The target is large ribosomal subunit protein uL18, from bacteria.

Target sequence: MSHTREQGRRTRHRRLRKKVTGLPERPRLCVFRSHNHLYVQLVDDVAGKALCGWSTKDERLKHLKRGGNLDAAKELGALVAADAVKRGVTRVVFDRGGYVYHGRVKALAEAARAGGLQV

Starting binder sequence: MTAREKAAERFVRALDRLLSINGIRLSDSEKTRIQNLLTKYGKKAARKIAKRIGKLLAPEMLSFFFMIMDDFIEDLQ

This is the structural model for those sequences.
Amino acid sequence: MSHTREQGRRTRHRRLRKKVTGLPERPRLCVFRSHNHLYVQLVDDVAGKALCGWSTKDERLKHLKRGGNLDAAKELGALVAADAVKRGVTRVVFDRGGYVYHGRVKALAEAARAGGLQV
Amino acid sequence: MTAREKAAERFVRALDRLLSINGIRLSDSEKTRIQNLLTKYGKKAARKIAKRIGKLLAPEMLSFFFMIMDDFIEDLQ
Repeated sequence: MSHTREQGRRTRHRRLRKKVTGLPERPRLCVFRSHNHLYVQLVDDVAGKALCGWSTKDERLKHLKRGGNLDAAKELGALVAADAVKRGVTRVVFDRGGYVYHGRVKALAEAARAGGLQV
Repeated sequence: MTAREKAAERFVRALDRLLSINGIRLSDSEKTRIQNLLTKYGKKAARKIAKRIGKLLAPEMLSFFFMIMDDFIEDLQ
């Protein structure tokens, strides 16, 4: 009998999302992971809207041959941090969406932290 | 799980999270129904589902929604 990582995330449930709430001054940084890319949104849960979004498809990342590796995640994290800081956002609440904090997800978060975000 | 079943699960997760960000919740039964349709019919069902759901979203959210969902659709067999 197997219990996948997705099933484990379901057991831990969206109740943690109540504790992970994006405020105007500390928005929620949401991550989506596909085989080929990462996508990130900055969300203000009080206003109920996304403030902005990024992905490894970004024009500024066209030099990347692939969007699905650790290097792409690092570059995306740096890009996210730079843009967020320009918007006056220096603190975020990281919402890893039930992904384990490992691999591309970890690389993204660490790069964002190195770029000046309190993650 | 088969490759298609895994891709369908990833699609449903991405859809659920995108809708949640926009204040729309999928029930567990709705997620299961969508996953079953994707497992049975593949990309064709996925495109129809994404198109229908896109009609429920505010116009300013559509570009990002379809960019993400198209990626997950392409992973289906």

Every structure and binding outcome described here was predicted by computation, and none was measured.

## Variant 1: positions 19 and 43

Leu19Ala and Lys43Gly were predicted to be tolerated, leaving binding about the same. Neither binder position, in helices 1 and 3 respectively, had a steady target contact before or after, which probably explains the result. Elsewhere, binder Asp75 lost its packing against target His35. The starting design remained the parent, meaning the best design so far, from which the next variant was made.

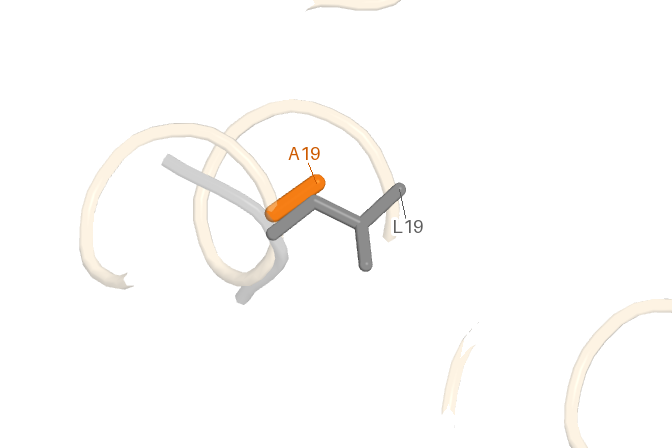
Leu19Ala, with the old side chain gray and the new one orange; target residues, blue in close-ups, are too distant to appear. Dashes in these pictures mark polar contacts in a single prediction; the discussion ignores those that don't recur across predictions.

## Variant 2: positions 20, 21, 67 and 68

With Ser20Asp, Ile21Leu, Met67Phe and Ile68Trp, predicted binding was weaker. In the parent, Ile21 lay against target Phe32 and Val43, Met67 against target Tyr39 and Lys57, and Ile68 against target Phe32 and Tyr39. Ser20 had no steady partner. The variant could not be placed reliably, but two bulky rings on helix 4 may have crowded this aromatic patch.

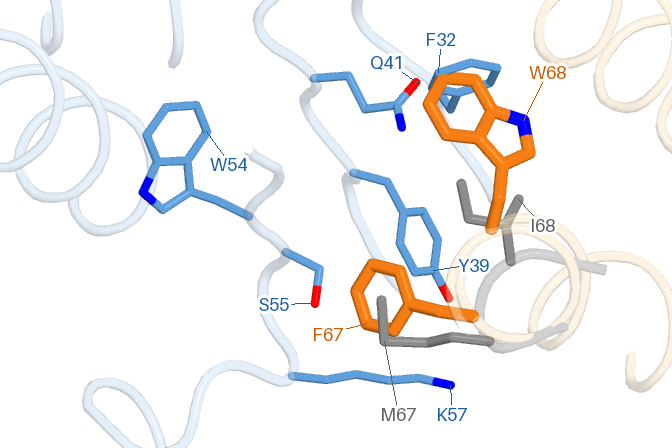
Met67Phe and Ile68Trp, overlaid on the parent's pose beside target Phe32, Tyr39 and Lys57.

## Variant 3: positions 13, 64, 67 and 71

Arg13Lys, Phe64Asp, Met67Trp and Asp71Ser were predicted to be severely damaging. Binder Phe64 had rested on target Gln41 and Gly53, while Asp71 had hydrogen-bonded to target Ser34 and Tyr39. No dependable pose emerged. Burying a charge in place of a phenyl ring is usually costly, and serine probably could not bridge two hydroxyls as a carboxylate can.

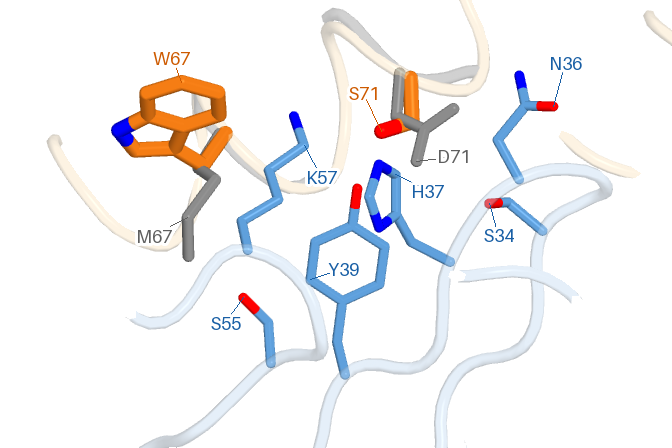
Met67Trp and Asp71Ser on the parent's pose, near target Ser34, Tyr39 and Lys57.

## Variant 4: positions 9, 68, 71 and 72

The combination of Glu9Lys, Ile68Leu, Asp71Tyr and Phe72Leu was expected to reduce affinity greatly. Binder Glu9 had no steady contact, but the other three positions together covered target Phe32, Ser34 and Tyr39. Exchanging Asp71's compact hydrogen-bond acceptor for a large ring was a plausible cause, although the uncertain pose left this unresolved.

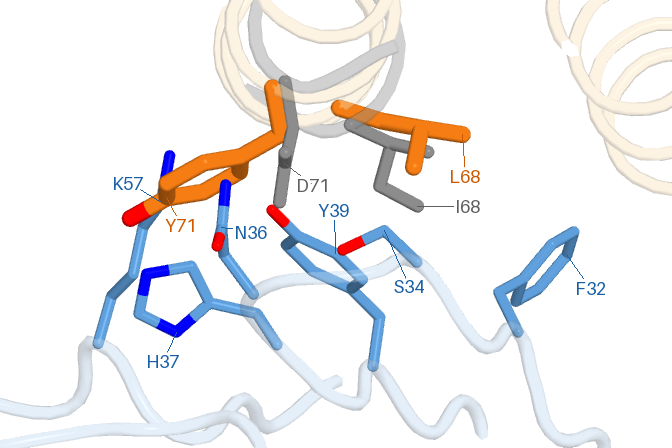
Asp71Tyr and Ile68Leu, superimposed on the parent's pose with target Phe32, Ser34 and Tyr39.

## Variant 5: positions 64, 72 and 75

The modelled interaction got much weaker with Phe64Leu, Phe72Arg and Asp75Glu. Along the parent's helix 4, Phe64 met target Gln41 and Gly53, Phe72 met target Ser34, and Asp75 met target His35. The variant had no reliable placement. Losing two aromatic rings may have undermined the helix's packing, but the three effects could not be separated.

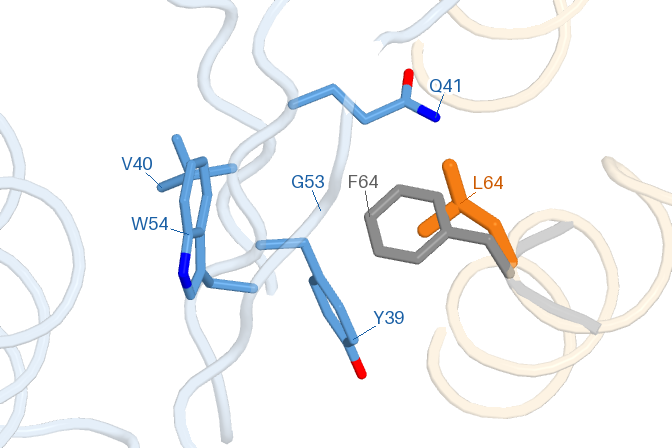
Phe64Leu on the parent's pose, beside target Tyr39, Gln41 and Gly53.

## Variant 6: positions 20, 53, 68 and 75

Ser20Ala, Ile53Tyr, Ile68Val and Asp75Glu were predicted to strengthen binding greatly. Where binder Asp75 had only leaned on target His35, Glu75 packed against Ser34 and His35 and hydrogen-bonded to both the backbone and side chain of that histidine. Its extra methylene probably supplied the reach.

The smaller Val68 still touched target Phe32 and Tyr39, and binder Phe64 gained contacts with target Phe32, Tyr39 and Val40. Positions 20 and 53 remained without steady partners. The gain belonged to the whole set, especially as Asp75Glu had also been present in variant 5. All four replacements were carried forward in the new parent.

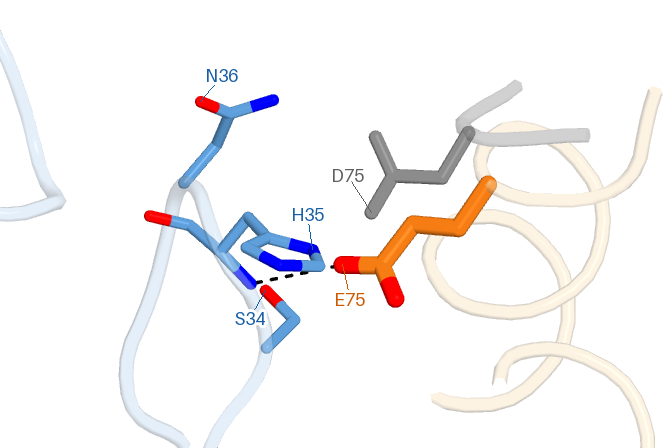
Asp75Glu beside target Ser34, His35 and Asn36.

## Variant 7: positions 9, 13 and 75

After Glu9Pro, Arg13Thr and Glu75Pro, predicted binding was far weaker. Binder Glu9 and Arg13 had offered little direct contact, but replacing Glu75 removed the side chain that bonded to target His35. Proline also lacks the backbone hydrogen that helices depend on, so helices 1 and 4 may have been distorted. No trustworthy pose was obtained.

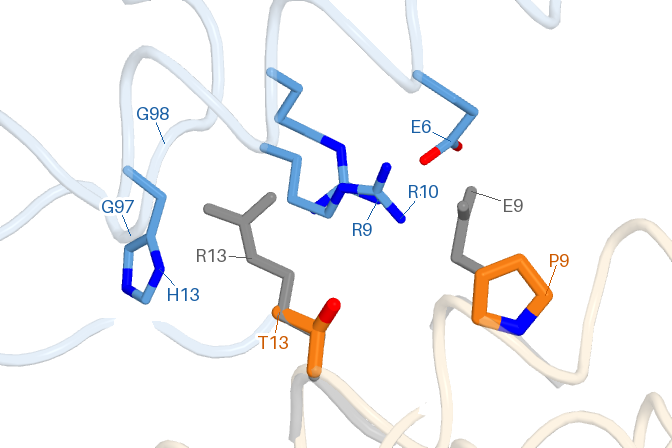
Arg13Thr and Glu9Pro, overlaid on the parent's pose near target Arg9, His13 and Gly97.

## Variant 8: positions 13, 14 and 64

Arg13Asp, Ala14Asp and Phe64Leu were expected to reduce affinity. The binder took a different pose, in which both new aspartates hydrogen-bonded to target His35, whereas their predecessors had only grazed the target. Leu64 kept just target Tyr39 from the broad patch beneath Phe64. The new polar contacts apparently did not make up for the lost arrangement.

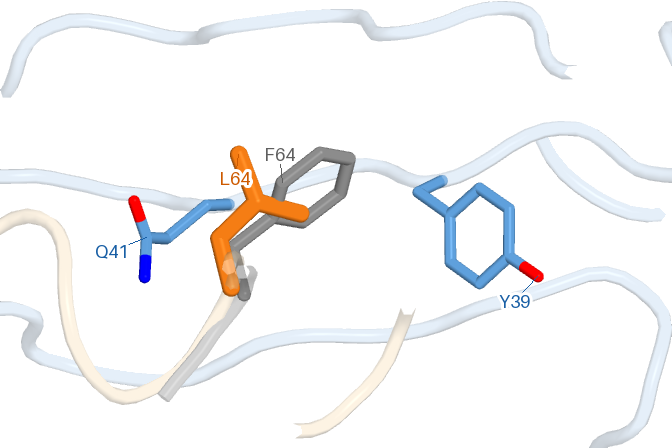
Phe64Leu near target Tyr39 and Gln41, with the parent laid onto the new pose.

## Variant 9: positions 17 and 68

The pair Arg17Lys and Val68Ala was predicted to be highly damaging. Binder Arg17 had hydrogen-bonded to the backbone of target Val31 and lain against Phe32 and Gly97. Lysine keeps the charge but lacks arginine's flat group of hydrogen-bond donors, and alanine offers less surface than valine to target Phe32 and Tyr39. With the pose uncertain, either loss could have been responsible.

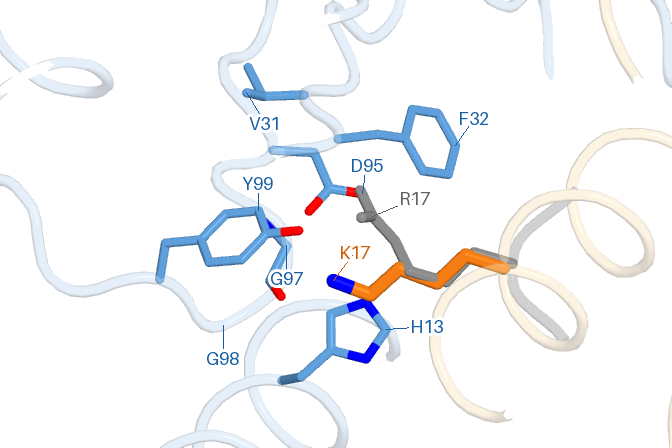
Arg17Lys on the parent's pose, among target Val31, Phe32, Asp95 and Gly97.

## Variant 10: positions 10, 13, 61 and 64

With Arg10Tyr, Arg13Tyr, Met61Phe and Phe64Tyr, the modelled interaction got much weaker. The first three binder positions had only skimmed the target, while Phe64 sat against its strands. The variant could not be positioned with confidence. A hydroxyl at 64 may have lacked room or a partner, and the other new rings may have crowded the rim.

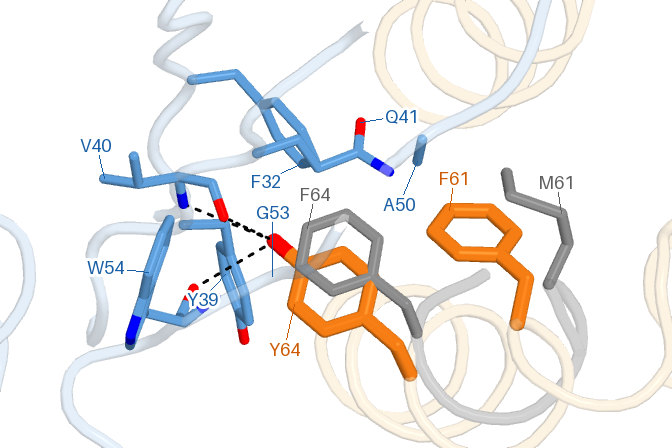
Phe64Tyr and Met61Phe with target Phe32, Tyr39, Gln41 and Ala50.

## Variant 11: positions 13, 21 and 72

Arg13Asp, Ile21Ser and Phe72Lys were predicted to weaken binding sharply. In the parent, Ile21 covered target Val43 and Phe72 rested on target Ser34, while Arg13 was peripheral. No reliable complex was modelled, but making the first two residues polar probably removed useful packing from both interface helices.

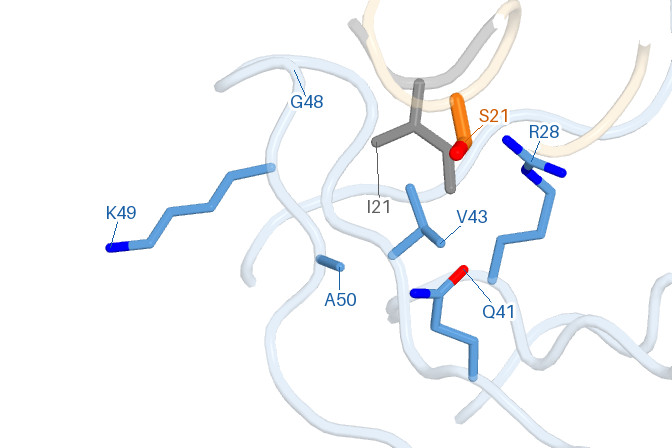
Ile21Ser, superimposed on the parent's pose near target Val43, Gly48 and Lys49.

## Variant 12: positions 14 and 21

Predicted binding was much weaker with Ala14Asp and Ile21Ser. The pose changed, and binder Ser21 lost isoleucine's contact with target Val43, only brushing Phe32 and Gly97. Asp14, like the alanine, scarcely reached target Phe32. A small polar residue seems a poor partner for valine, and a carboxylate beside a phenyl ring may have added to the cost.

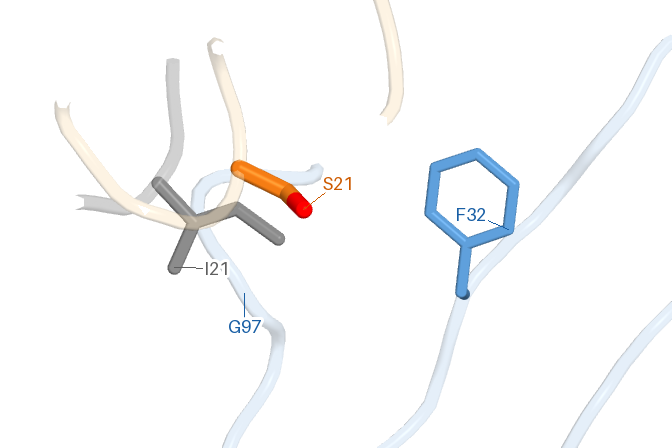
Ile21Ser near target Phe32 and Gly97, with the parent laid onto the new pose.

## Variant 13: positions 13, 20 and 72

Arg13Ser, Ala20Ser and Phe72Leu were predicted to be advantageous. Serine, restored at binder position 20, formed a hydrogen bond to target Arg28 that alanine's side chain could not. Ser13 stayed at the fringe near target Gly97, and Leu72 kept the contact with target Ser34.

Elsewhere, binder Arg17 recovered a salt bridge to target Asp95 that the starting design had made, and Ile21 gained packing against target Gly48. Removing the neighbouring arginine may have helped binder Arg17 settle, though this was not isolated. The variant became the parent.

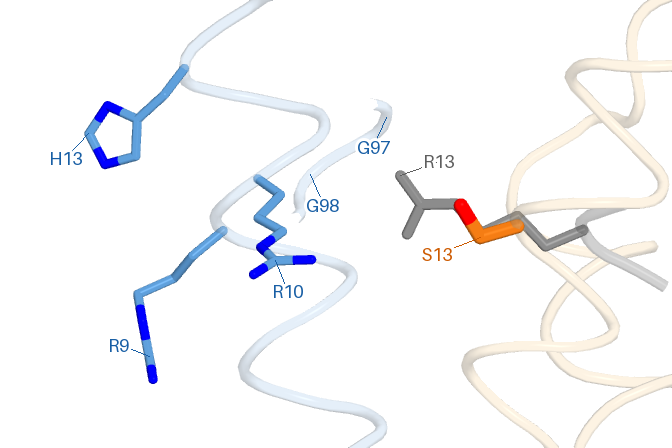
Arg13Ser beside target Arg9, Arg10, His13 and Gly97.

## Variant 14: positions 61 and 72

Met61Glu and Leu72Phe were expected to enhance affinity. The restored binder Phe72 reached target Arg33 as well as Ser34, and binder Arg17 added a hydrogen bond to the backbone of target Asp95. Glu61, like methionine, only grazed target Gly48, Lys49 and Ala50. The ring's broader surface may have helped, as may a negative charge near that lysine. If the ring mattered, variant 13 had improved despite its leucine. Both replacements passed into the new parent.

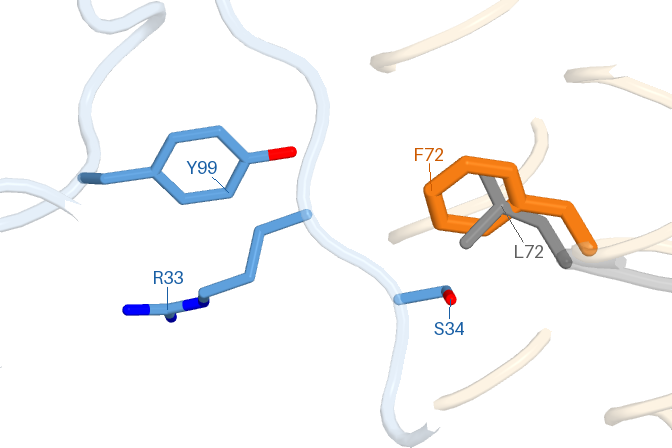
Leu72Phe with target Arg33, Ser34 and Tyr99.

## Variant 15: positions 14, 25 and 66

The modelled interaction got weaker with Ala14Leu, Arg25Tyr and Phe66Tyr. Binder Arg25, in a loop, had sat near the like-charged target Arg17, and tyrosine removed that pairing. Leu14 now pressed on target Phe32, while position 66 still had no steady contact.

However, the pose shifted. Although binder Ile21 and Met67 found new contacts, Val68 left target Phe32, Ile21 left target Lys49, and binder Arg17 lost its bond to the backbone of target Asp95. Extra bulk at 14 may have displaced the binder.

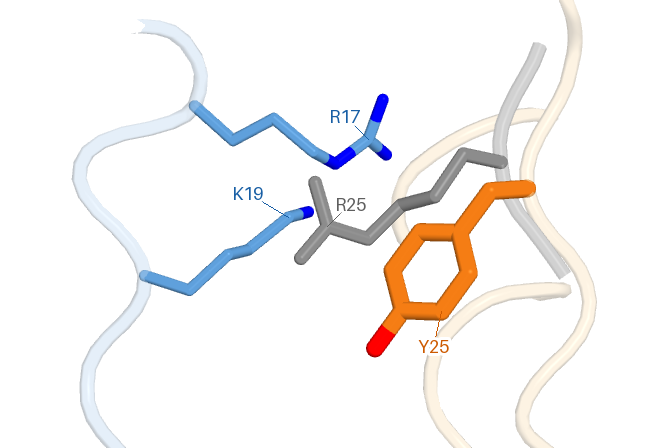
Arg25Tyr near target Arg17 and Lys19.

## Variant 16: positions 25 and 64

Arg25Lys and Phe64Leu were predicted to weaken binding. In a different pose, binder Lys25 had no steady partner, and Leu64 retained target Phe32, Tyr39 and Gln41 but lost Val40 and Gly53. Leucine probably could not span the strands as the flat ring did, a reading consistent with variants 5 and 8.

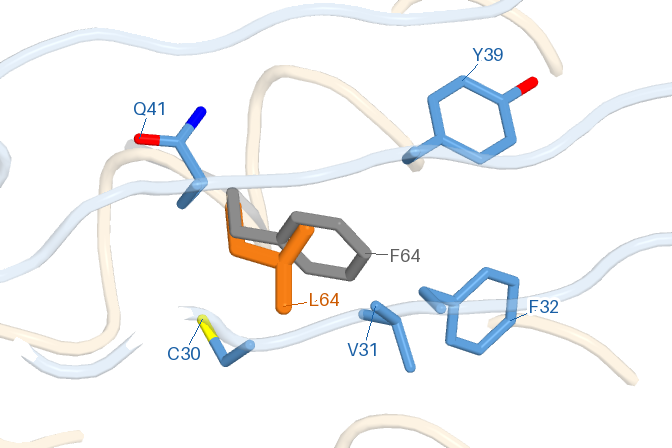
Phe64Leu near target Phe32, Tyr39 and Gln41, with the parent laid onto the new pose.

## Variant 17: positions 14, 61, 64 and 75

Ala14Leu, Glu61Gln, Phe64Gln and Glu75Leu were expected to reduce affinity severely. Binder positions 14 and 61 had made only glancing contact, but Phe64 had covered the target's strands and Glu75 had bonded to target His35. The pose was unresolved. Making a packing site polar and a hydrogen-bonding site nonpolar probably mismatched both.

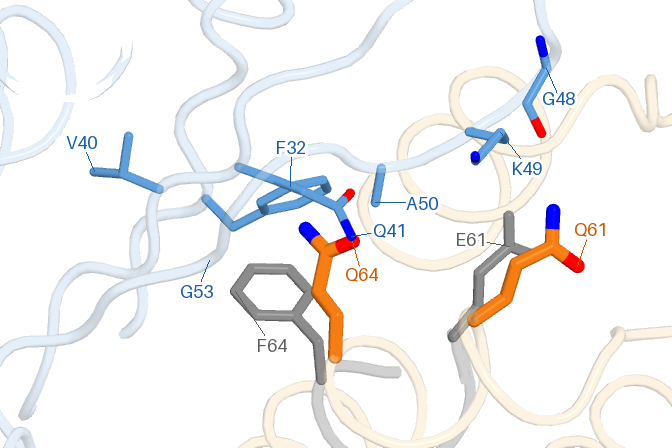
Phe64Gln and Glu61Gln on the parent's pose, with target Phe32, Gln41 and Lys49.

## Variant 18: positions 17 and 67

With Arg17Phe and Met67Ile, predicted binding was far weaker. Binder Phe17 lay against target His13, Cys30 and Phe32, but could not reproduce arginine's hydrogen bonds or salt bridge. Position 67 traded packing against target Tyr39 and Ser55 for a hydrogen bond from its own backbone to target Lys57.

As the pose shifted, binder Glu9 reached target Thr4 and Glu6, while Phe64 lost target Phe32 and Val40, and Phe72 lost target Arg33. Arginine's polar bonds may therefore have helped to align the whole interface. The parent was retained.

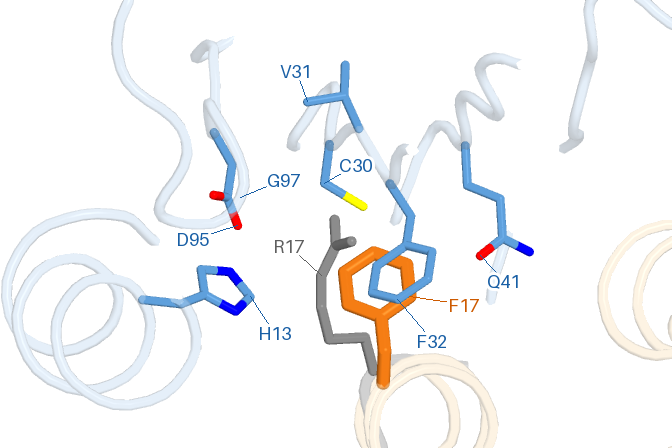
Arg17Phe among target His13, Cys30, Phe32 and Asp95.

## The resulting design and the target's preferences

Variant 14 was the best overall, with predicted binding far stronger than at the start and a confidently modelled interface. It carried Arg13Ser, Ile53Tyr, Met61Glu, Ile68Val and Asp75Glu, with positions 20 and 72 back at their starting residues.

Final binder sequence: MTAREKAAERFVSALDRLLSINGIRLSDSEKTRIQNLLTKYGKKAARKIAKRYGKLLAPEELSFFFMVMDDFIEELQ

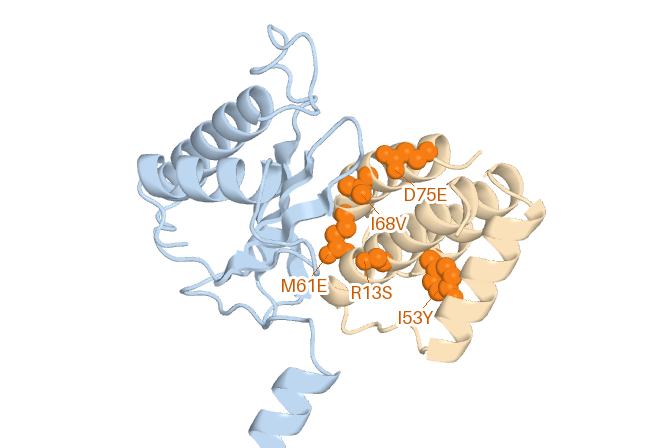
The final complex, with the target pale blue, the binder pale orange and side chains that differ from the start as orange spheres.

The predictions favor hydrophobic cover for the target's strands around Phe32 and Tyr39. On binder helix 4, this means phenylalanine at 64, flexible methionine at 67 and compact, branched valine at 68. Helix 1 contributes Leu18 against target Phe32 and Ile21 against target Val43.

Around that core, they favor polar side chains of suitable reach: arginine at 17 for target Asp95 and the Val31 backbone, serine at 20 for target Arg28, aspartate at 71 for target Ser34 and Tyr39, and glutamate at 75 for target His35. Phenylalanine at 72 adds packing against target Arg33 and Ser34.

The predictions disfavor replacing binder Phe64, Arg17 or Asp71, adding bulk or charge at 14, putting polar residues at 21 or 72, and introducing large rings at 67 and 68 or prolines in the interface helices. Because every variant combined replacements, these preferences are inferences, best supported where the pattern recurred, as at positions 14 and 64.